# Reading a minibinder interface on an Hpt domain

An aspartate sits at one edge of this binding site, an acidic side chain beside a patch of leucine, isoleucine and methionine. The site is mostly helical and belongs to an Hpt domain-containing protein from Alteromonas. The binder is a 63-residue minibinder.

Target sequence: MERAMRTENEFRNLSNHQPIWDKQEALRRLGNNASLLHTIAGMFIAQMEDKLAELNSALEKGDHEATRFVSHSIKGNAGDVGAVAVHKMAAELEKLAKAQNLDDINAVMPLFTATVSATLAAMGEE

Starting binder: SLRRRKRELKVDLAEVAALYERVKADGESPWLAEQLKLAYPEFYRELMAVIAVVGPGDDDDED

This is the structural model for those sequences.
Amino acid sequence: MERAMRTENEFRNLSNHQPIWDKQEALRRLGNNASLLHTIAGMFIAQMEDKLAELNSALEKGDHEATRFVSHSIKGNAGDVGAVAVHKMAAELEKLAKAQNLDDINAVMPLFTATVSATLAAMGEE
Amino acid sequence: SLRRRKRELKVDLAEVAALYERVKADGESPWLAEQLKLAYPEFYRELMAVIAVVGPGDDDDED
């Protein structure tokens, strides 16, 4: 209980205090080409929807290795595209999955999912 | 052929190729490098064809 509350508080702080999307850094990595950013963001959006479904399936099965693998993938993709909040949350999900602590992951999935949805919405407006 | 196609495709493909090389060399954004290949396969196929067949610096009438 105390550990799950700490994880929930950490995710709440991330959702409240981290930039949802560092668009300027994403642009810089793509040579300030807005058309490229639009294309890459669209690819991230489509892939992230699939990865959320994979993550939820792994959690439902109690499959900690699949949960770790998908969390690692989300961390990498989000980091590359400047989705800072999702990147940091996914890094924590990966850490919890390595520790086989799926209960703490399940406790924060509503906050994680909401953060992903907000990120994808911000990217889709571009 | 490839030299002419490269000039006809102009700055956009050259820009993507340069970005791909920079992102790849950086090594910190492997997903991004892969997406550039998937989104713009023409630059990558041309890059690999030039490296494999023609070689760098084949911009004159040399065959």

Nothing here has been tested at the bench: the structures and the effects on binding all come from computation.

That aspartate is the target's D80. At the start, it hydrogen-bonds to the backbone of the binder's W31 and L32, on helix 2, while W31 lies against the target's I40, F44, Q47 and N77. From the binder's helix 1, L19 meets the target's L30. Mutations always refer to the binder, and each variant is compared with the baseline, the best design up to that point.

## The helices facing the target's L36 and M43

The binder's V11, on helix 1, has no steady contact with the target. Its Q35, on helix 2, rests against the target's M43 and hydrogen-bonds to Q47. Imagine a version that differs only by V11K+Q35M. How would its affinity compare?

Prediction: higher affinity, and this variant becomes the baseline. K11 makes no steady contact either, and M35 stays against M43 without the hydrogen bond. Elsewhere, the binder's D12 bonds to the target's N33, and its V16 and F43 settle against the target's L36, while its A39 and Y40 lose some packing. Methionine plausibly suits a nonpolar neighbor better than glutamine does, though the two mutations cannot be credited separately.

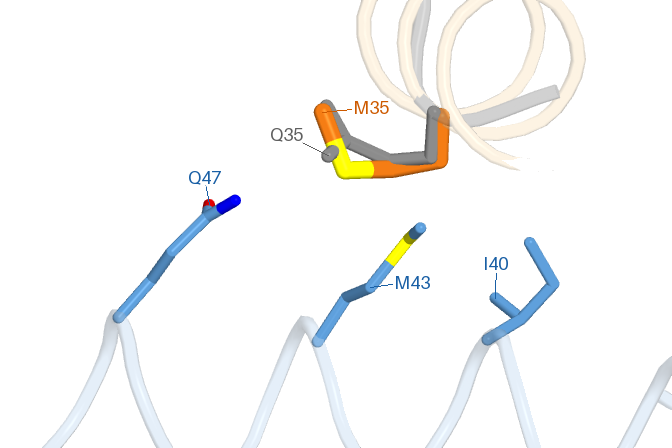
Q35M beside the target's I40, M43 and Q47, with the old side chain in gray, the new one in orange and target residues in blue. These views use one predicted model apiece and draw its polar contacts as dashes; the description keeps to bonds found in a majority of the models.

The binder's V16 now lies against the target's L36, and its L38, on helix 2, only grazes M43. Suppose V16T+L38Q were present. Would this be a poorer binder?

Prediction: no, a better one, and both mutations carry forward. T16 and Q38 touch those same neighbors only lightly. The binder's loop residue S29 gains a hydrogen bond to the target's D80, while W31 loses its backbone bond there. Polar side chains may suit these peripheral positions, but the local contacts do not explain the gain.

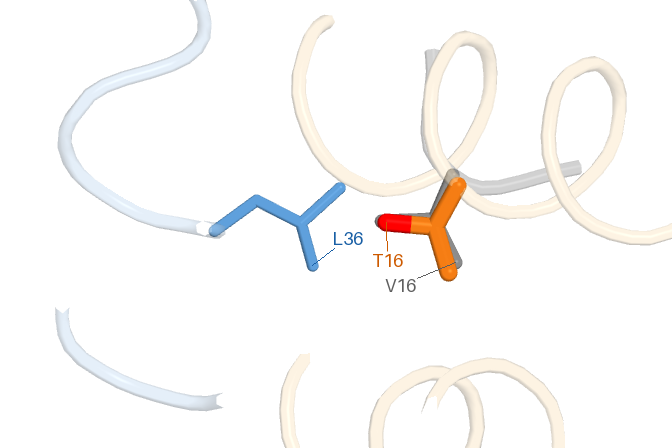
V16T next to the target's L36.

The binder's E42, farther along helix 2, has no steady partner on the target. If E42I were adopted, would it be worth keeping?

Prediction: yes, binding improves, and I42 joins the baseline. It brushes the target's T39 and M43, while the binder's L32 loses its packing against I40. The new contact is light, so the benefit may come as much from removing a charge near a nonpolar patch as from adding a hydrocarbon side chain.

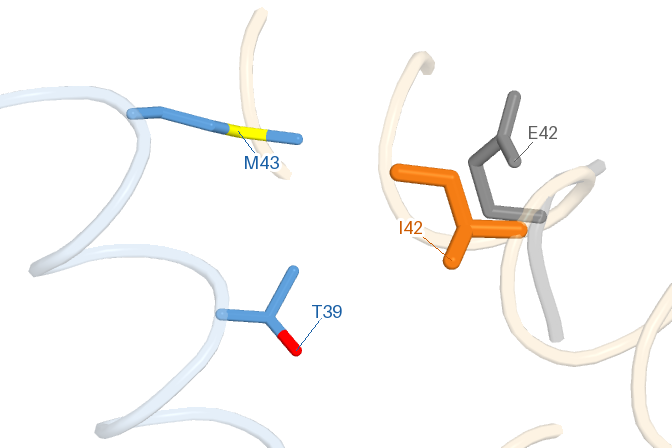
E42I with the target's T39 and M43.

## The loop at D80 and the helical faces beside it

The binder's S29, in the loop before helix 2, hydrogen-bonds to the target's D80. What is the net effect on binding of S29P?

Prediction: a large net loss, so serine stays. P29 still lies against D80, and the binder's M35 gains contact with the target's Q47. Proline, however, has neither a hydroxyl nor a backbone NH to offer a carboxylate. The missing bond is a likely cause, and the rigid ring may also constrain the loop.

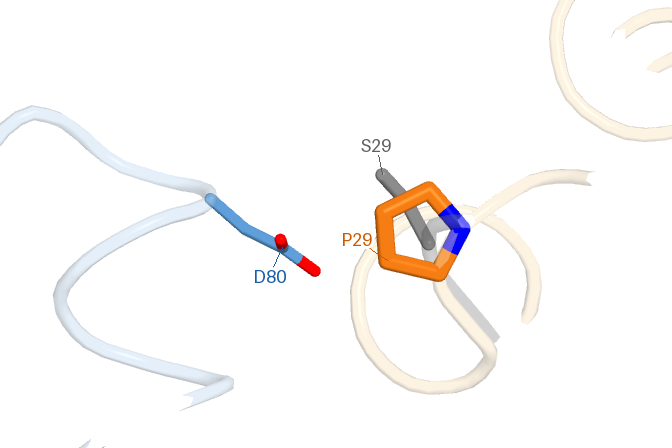
S29P beside the target's D80.

The binder's L19 sits against the target's L30, while its A39, on helix 2, just skims the target's L36, T39, I40 and M43. What would you expect from L19N+A39V?

Prediction: probably weaker binding, and the baseline stands. N19 stays against L30 and bonds to its backbone, and V39 presses on T39 and M43. Other hydrogen bonds appear, including one from the binder's R22 to the backbone of the target's R29, but the bond from S29 to D80 goes. Lost nonpolar character at 19 or added bulk at 39 could be responsible.

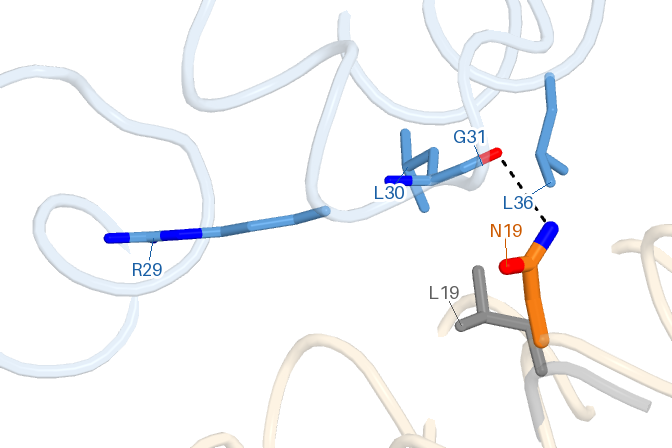
L19N among the target's R29, L30, G31 and L36.

The binder's T16 makes only glancing contact with the target's L36. Imagine a version that differs only by T16L. How would its affinity compare?

Prediction: comparable affinity, so threonine remains. L16 fits more fully against the target's L36, and the binder's F43 gains contact with T39. More nonpolar contact here apparently brings no clear benefit.

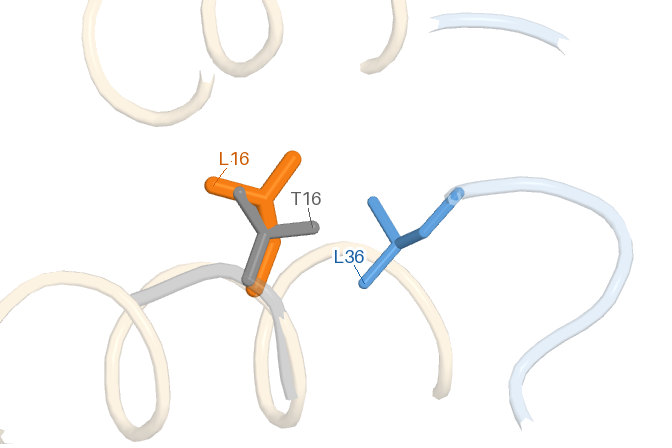
T16L next to the target's L36.

Neither the binder's E28, in the loop, nor its R45, on helix 2, touches the target steadily. Suppose E28D+R45E were present. Would this be a poorer binder?

Prediction: no, about as good as before, and the baseline is unchanged. The new residues make no steady contact either. Even a charge reversal seems to matter little this far out of reach.

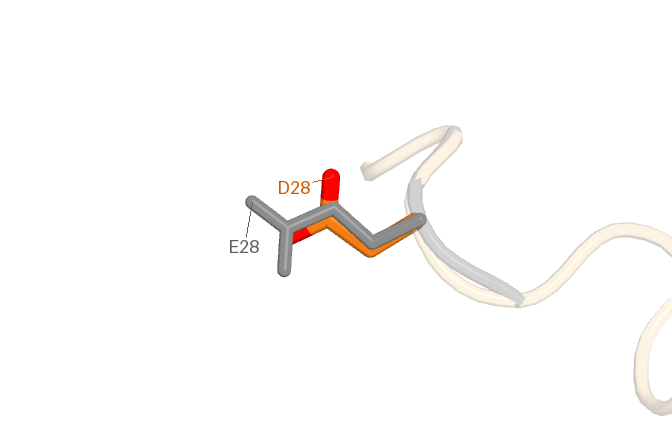
E28D, with no target residue close enough to be drawn.

Return to the binder's A39, in light contact with the target's L36, T39, I40 and M43. If A39F were adopted, would it be worth keeping?

Prediction: no, binding declines sharply. F39 lies against T39, I40 and M43, and the binder's L32 and M35 gain contact with I40. But S29 loses its bond to the target's D80, the two chains' L36 residues part, and the binder's F43 leaves the target's S35. The ring probably needs more room than this spot offers and shifts the helix.

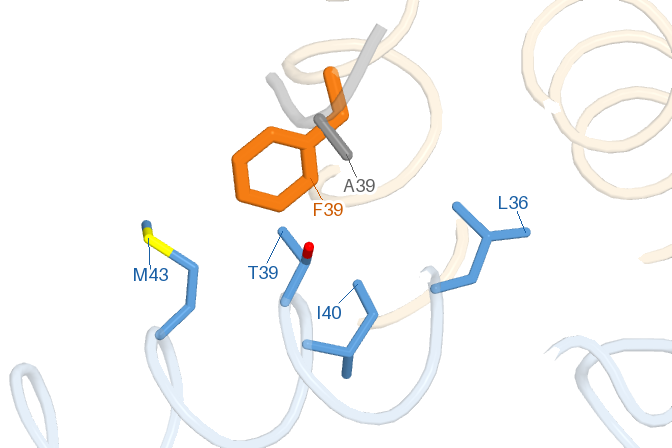
A39F among the target's L36, T39, I40 and M43.

## The leucine patch and the rim around N33

The binder's L32 rests against the target's L30 and D80, bonding to D80 through its backbone. The binder's L36 meets the target's L36. What is the net effect of L32E+L36I?

Prediction: a net loss, so both leucines stay. E32 forms a salt bridge with the target's R29, but also puts a negative charge close to D80 and loses the backbone bond. I36 contacts the target's L30 in place of its L36. Repulsion may outweigh the salt bridge, although the altered packing at 36 could contribute too.

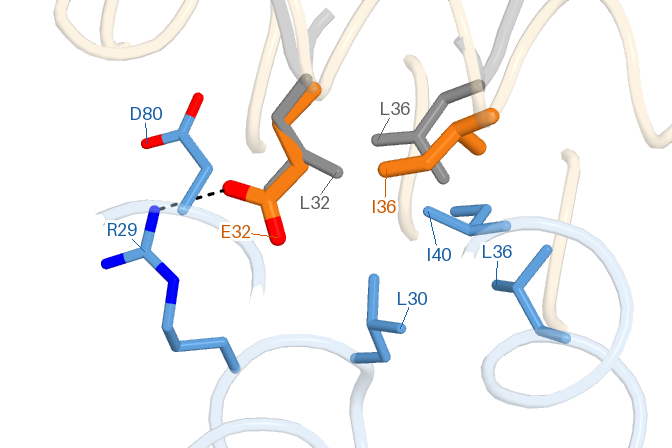
L32E+L36I with the target's R29, L30, L36, I40 and D80.

On the binder's helix 1, D12 and E15 both hydrogen-bond to the target's loop residue N33. What would you expect from D12A+E15A?

Prediction: roughly unchanged binding, and the baseline is kept. A15 sits against N33, and A12 grazes N33 and S35. The binder's R5 gains a bond to the target's S35, and its L32 and F43 add packing. The original bonds may be worth little because water competes for them, or the new contacts may compensate.

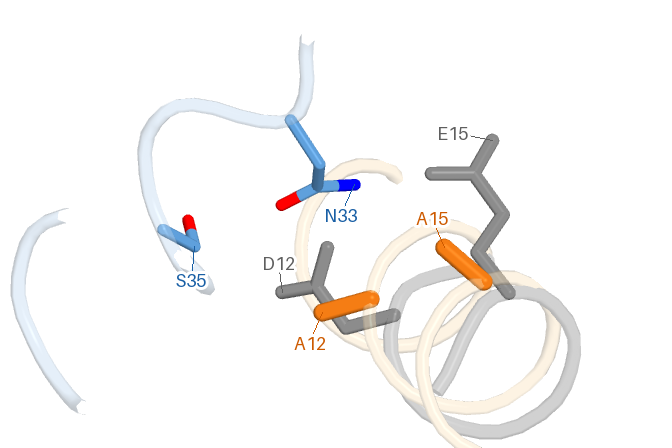
D12A+E15A near the target's N33 and S35.

The binder's L32 touches the target's L30 and D80, and its M35 lies against M43. Imagine a version that differs only by L32F+M35S. How would its affinity compare?

Prediction: much lower affinity, and the variant is set aside. F32 keeps the backbone bond and spreads across the target's R29, L30, I40, D80 and V81. S35 of the binder meets I40 rather than M43, and S29 loses its bond to D80. The ring may crowd this corner, the serine may leave too little cover for M43, or both.

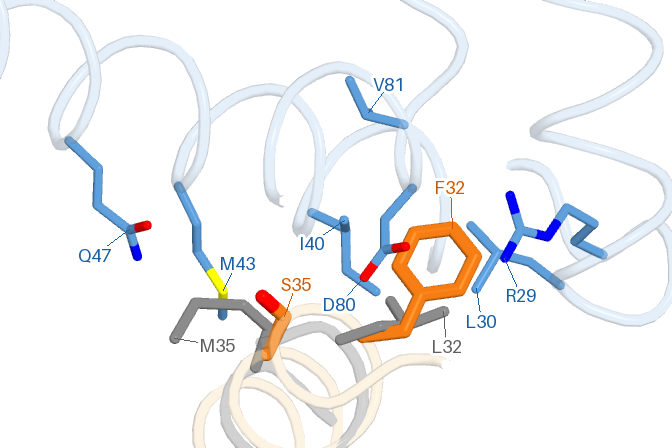
L32F+M35S with the target's R29, L30, I40, M43, Q47, D80 and V81.

## The periphery and the central seam

The binder's K6, early in helix 1, and D60, in its acidic tail, have no steady target contacts. Suppose K6R+D60N were present. Would this be a poorer binder?

Prediction: no, about the same, so neither mutation carries forward. R6 and N60 also stay clear of the target, which presumably explains the indifference.

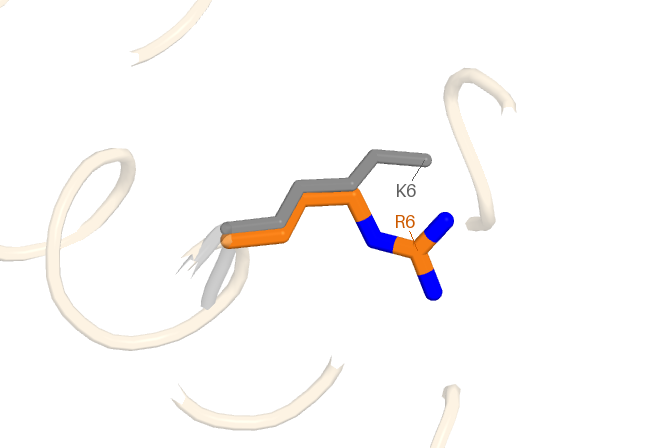
K6R, with no target residue near enough to appear.

Consider again the binder's L19, against the target's L30, and A39, skimming the patch around T39 and M43. If L19W+A39Y were adopted, would it be worth keeping?

Prediction: no, binding falls steeply. The complex cannot be modelled with confidence, so there are no reliable contacts to read. Crowding by tyrosine would agree with the A39F result, but the tryptophan's share is unknown.

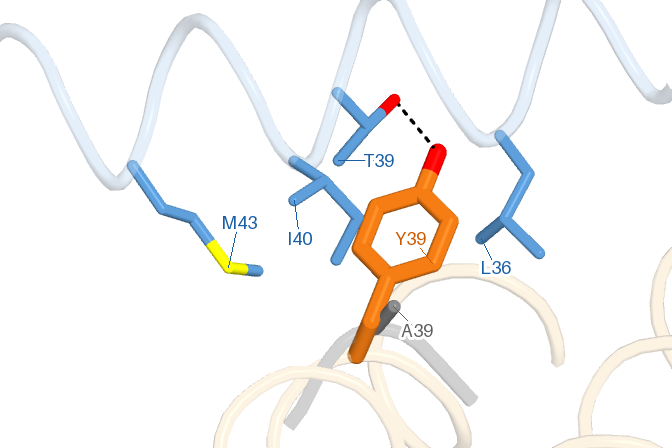
A39Y with the target's L36, T39, I40 and M43.

The binder's T16 lies at the fringe of the target's L36. What is the net effect on binding of T16E?

Prediction: a large net loss, and threonine stays. E16 lies against that leucine. The binder's D12 gains a bond to the target's S35 and its M35 reaches Q47, but S29 loses its bond to D80. Since leucine is tolerated at 16, size is an unlikely explanation. The probable cost is holding a carboxylate against a nonpolar surface.

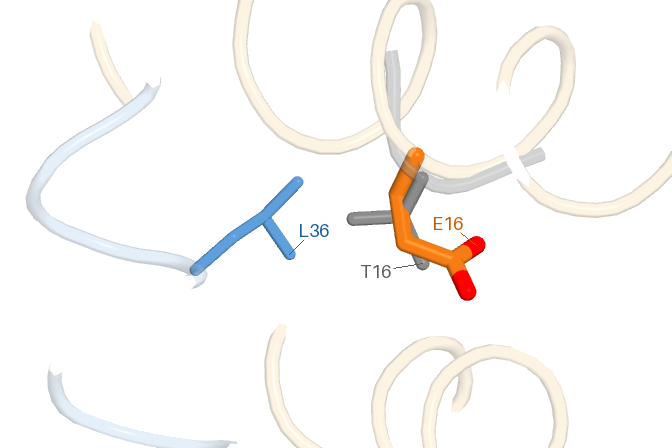
T16E next to the target's L36.

The binder's D12 bonds to the target's N33, and its L36 meets the target's L36. What would you expect from D12E+L36F?

Prediction: likely much weaker binding, so the baseline holds. E12 keeps the bond to N33, and F36 contacts the target's L30, L36 and I40. The binder's R22 gains a bond to the backbone of the target's R29, while its F43 leaves S35. Because the change at 12 is conservative, the bulky ring is the stronger suspect, though it is not tested alone.

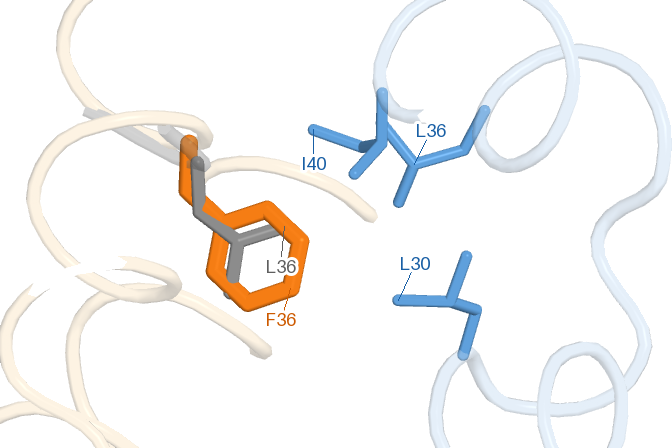
L36F among the target's L30, L36 and I40.

The binder's S29 and L32 both bond to the target's D80, and L32 also touches L30. Imagine a version that differs only by S29T+L32F. How would its affinity compare?

Prediction: far lower affinity, and neither mutation is kept. T29 touches D80 but makes no hydrogen bond despite its hydroxyl. F32 again spreads over the target's R29, L30, I40, D80 and V81. Both variants containing F32 lose the bond from position 29, which suggests that the ring disturbs this corner, although threonine may fit poorly in its own right.

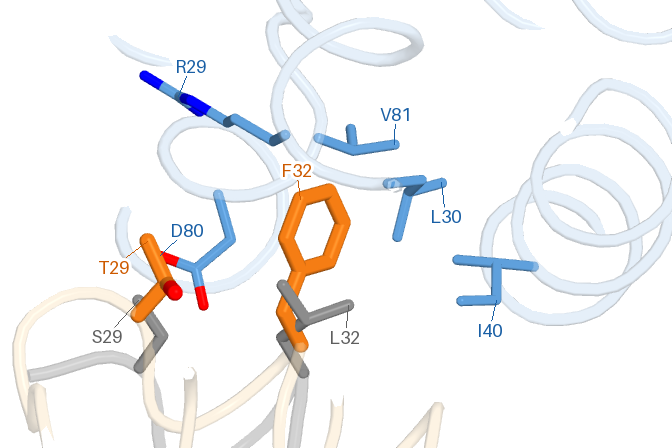
S29T+L32F with the target's R29, L30, I40, D80 and V81.

## The whole interface

The best design overall carries V11K+V16T+Q35M+L38Q+E42I. It is predicted to bind far better than the starting design, and its interface is modelled with confidence.

Final binder: SLRRRKRELKKDLAETAALYERVKADGESPWLAEMLKQAYPIFYRELMAVIAVVGPGDDDDED

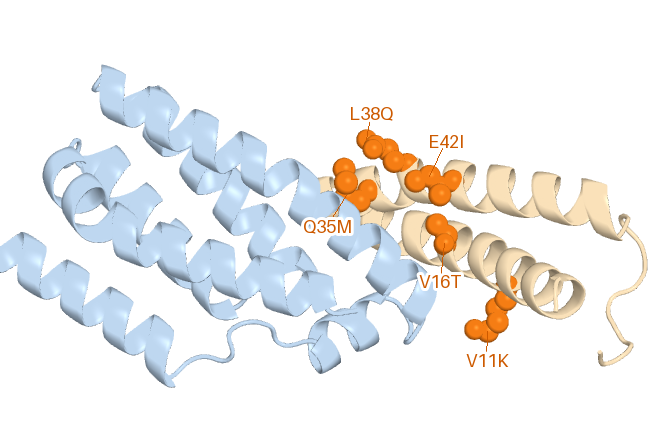
The final complex, with the target in pale blue, the binder in pale orange and the side chains that differ from the start as orange spheres.

The predictions favor a nonpolar center of modest bulk. The binder's L19 and L32 cover the target's L30, its L36 and F43 meet the target's L36, and its M35 lies against M43. The binder's W31 spans the target's I40, F44, Q47, N77, D80 and V81 and bonds to Q47, although no variant tests its importance. At the target's D80, the favored arrangement pairs a hydrogen bond from the binder's S29 with one from the backbone of L32.

Around that center, the models favor a small side chain at binder position 39, an uncharged one at 16, and isoleucine over glutamate at 42. The binder's bonds to the target's N33 appear replaceable, and the changes tried away from the interface make little difference. They disfavor proline at binder position 29, an acid against the target's L36 and, less certainly, an acid beside D80. Every variant with a new aromatic ring at binder position 19, 32, 36 or 39 is predicted to bind far worse, though only A39F is tested alone. On this target, the predictions favor side chains that fit the available space over those that simply touch more of it.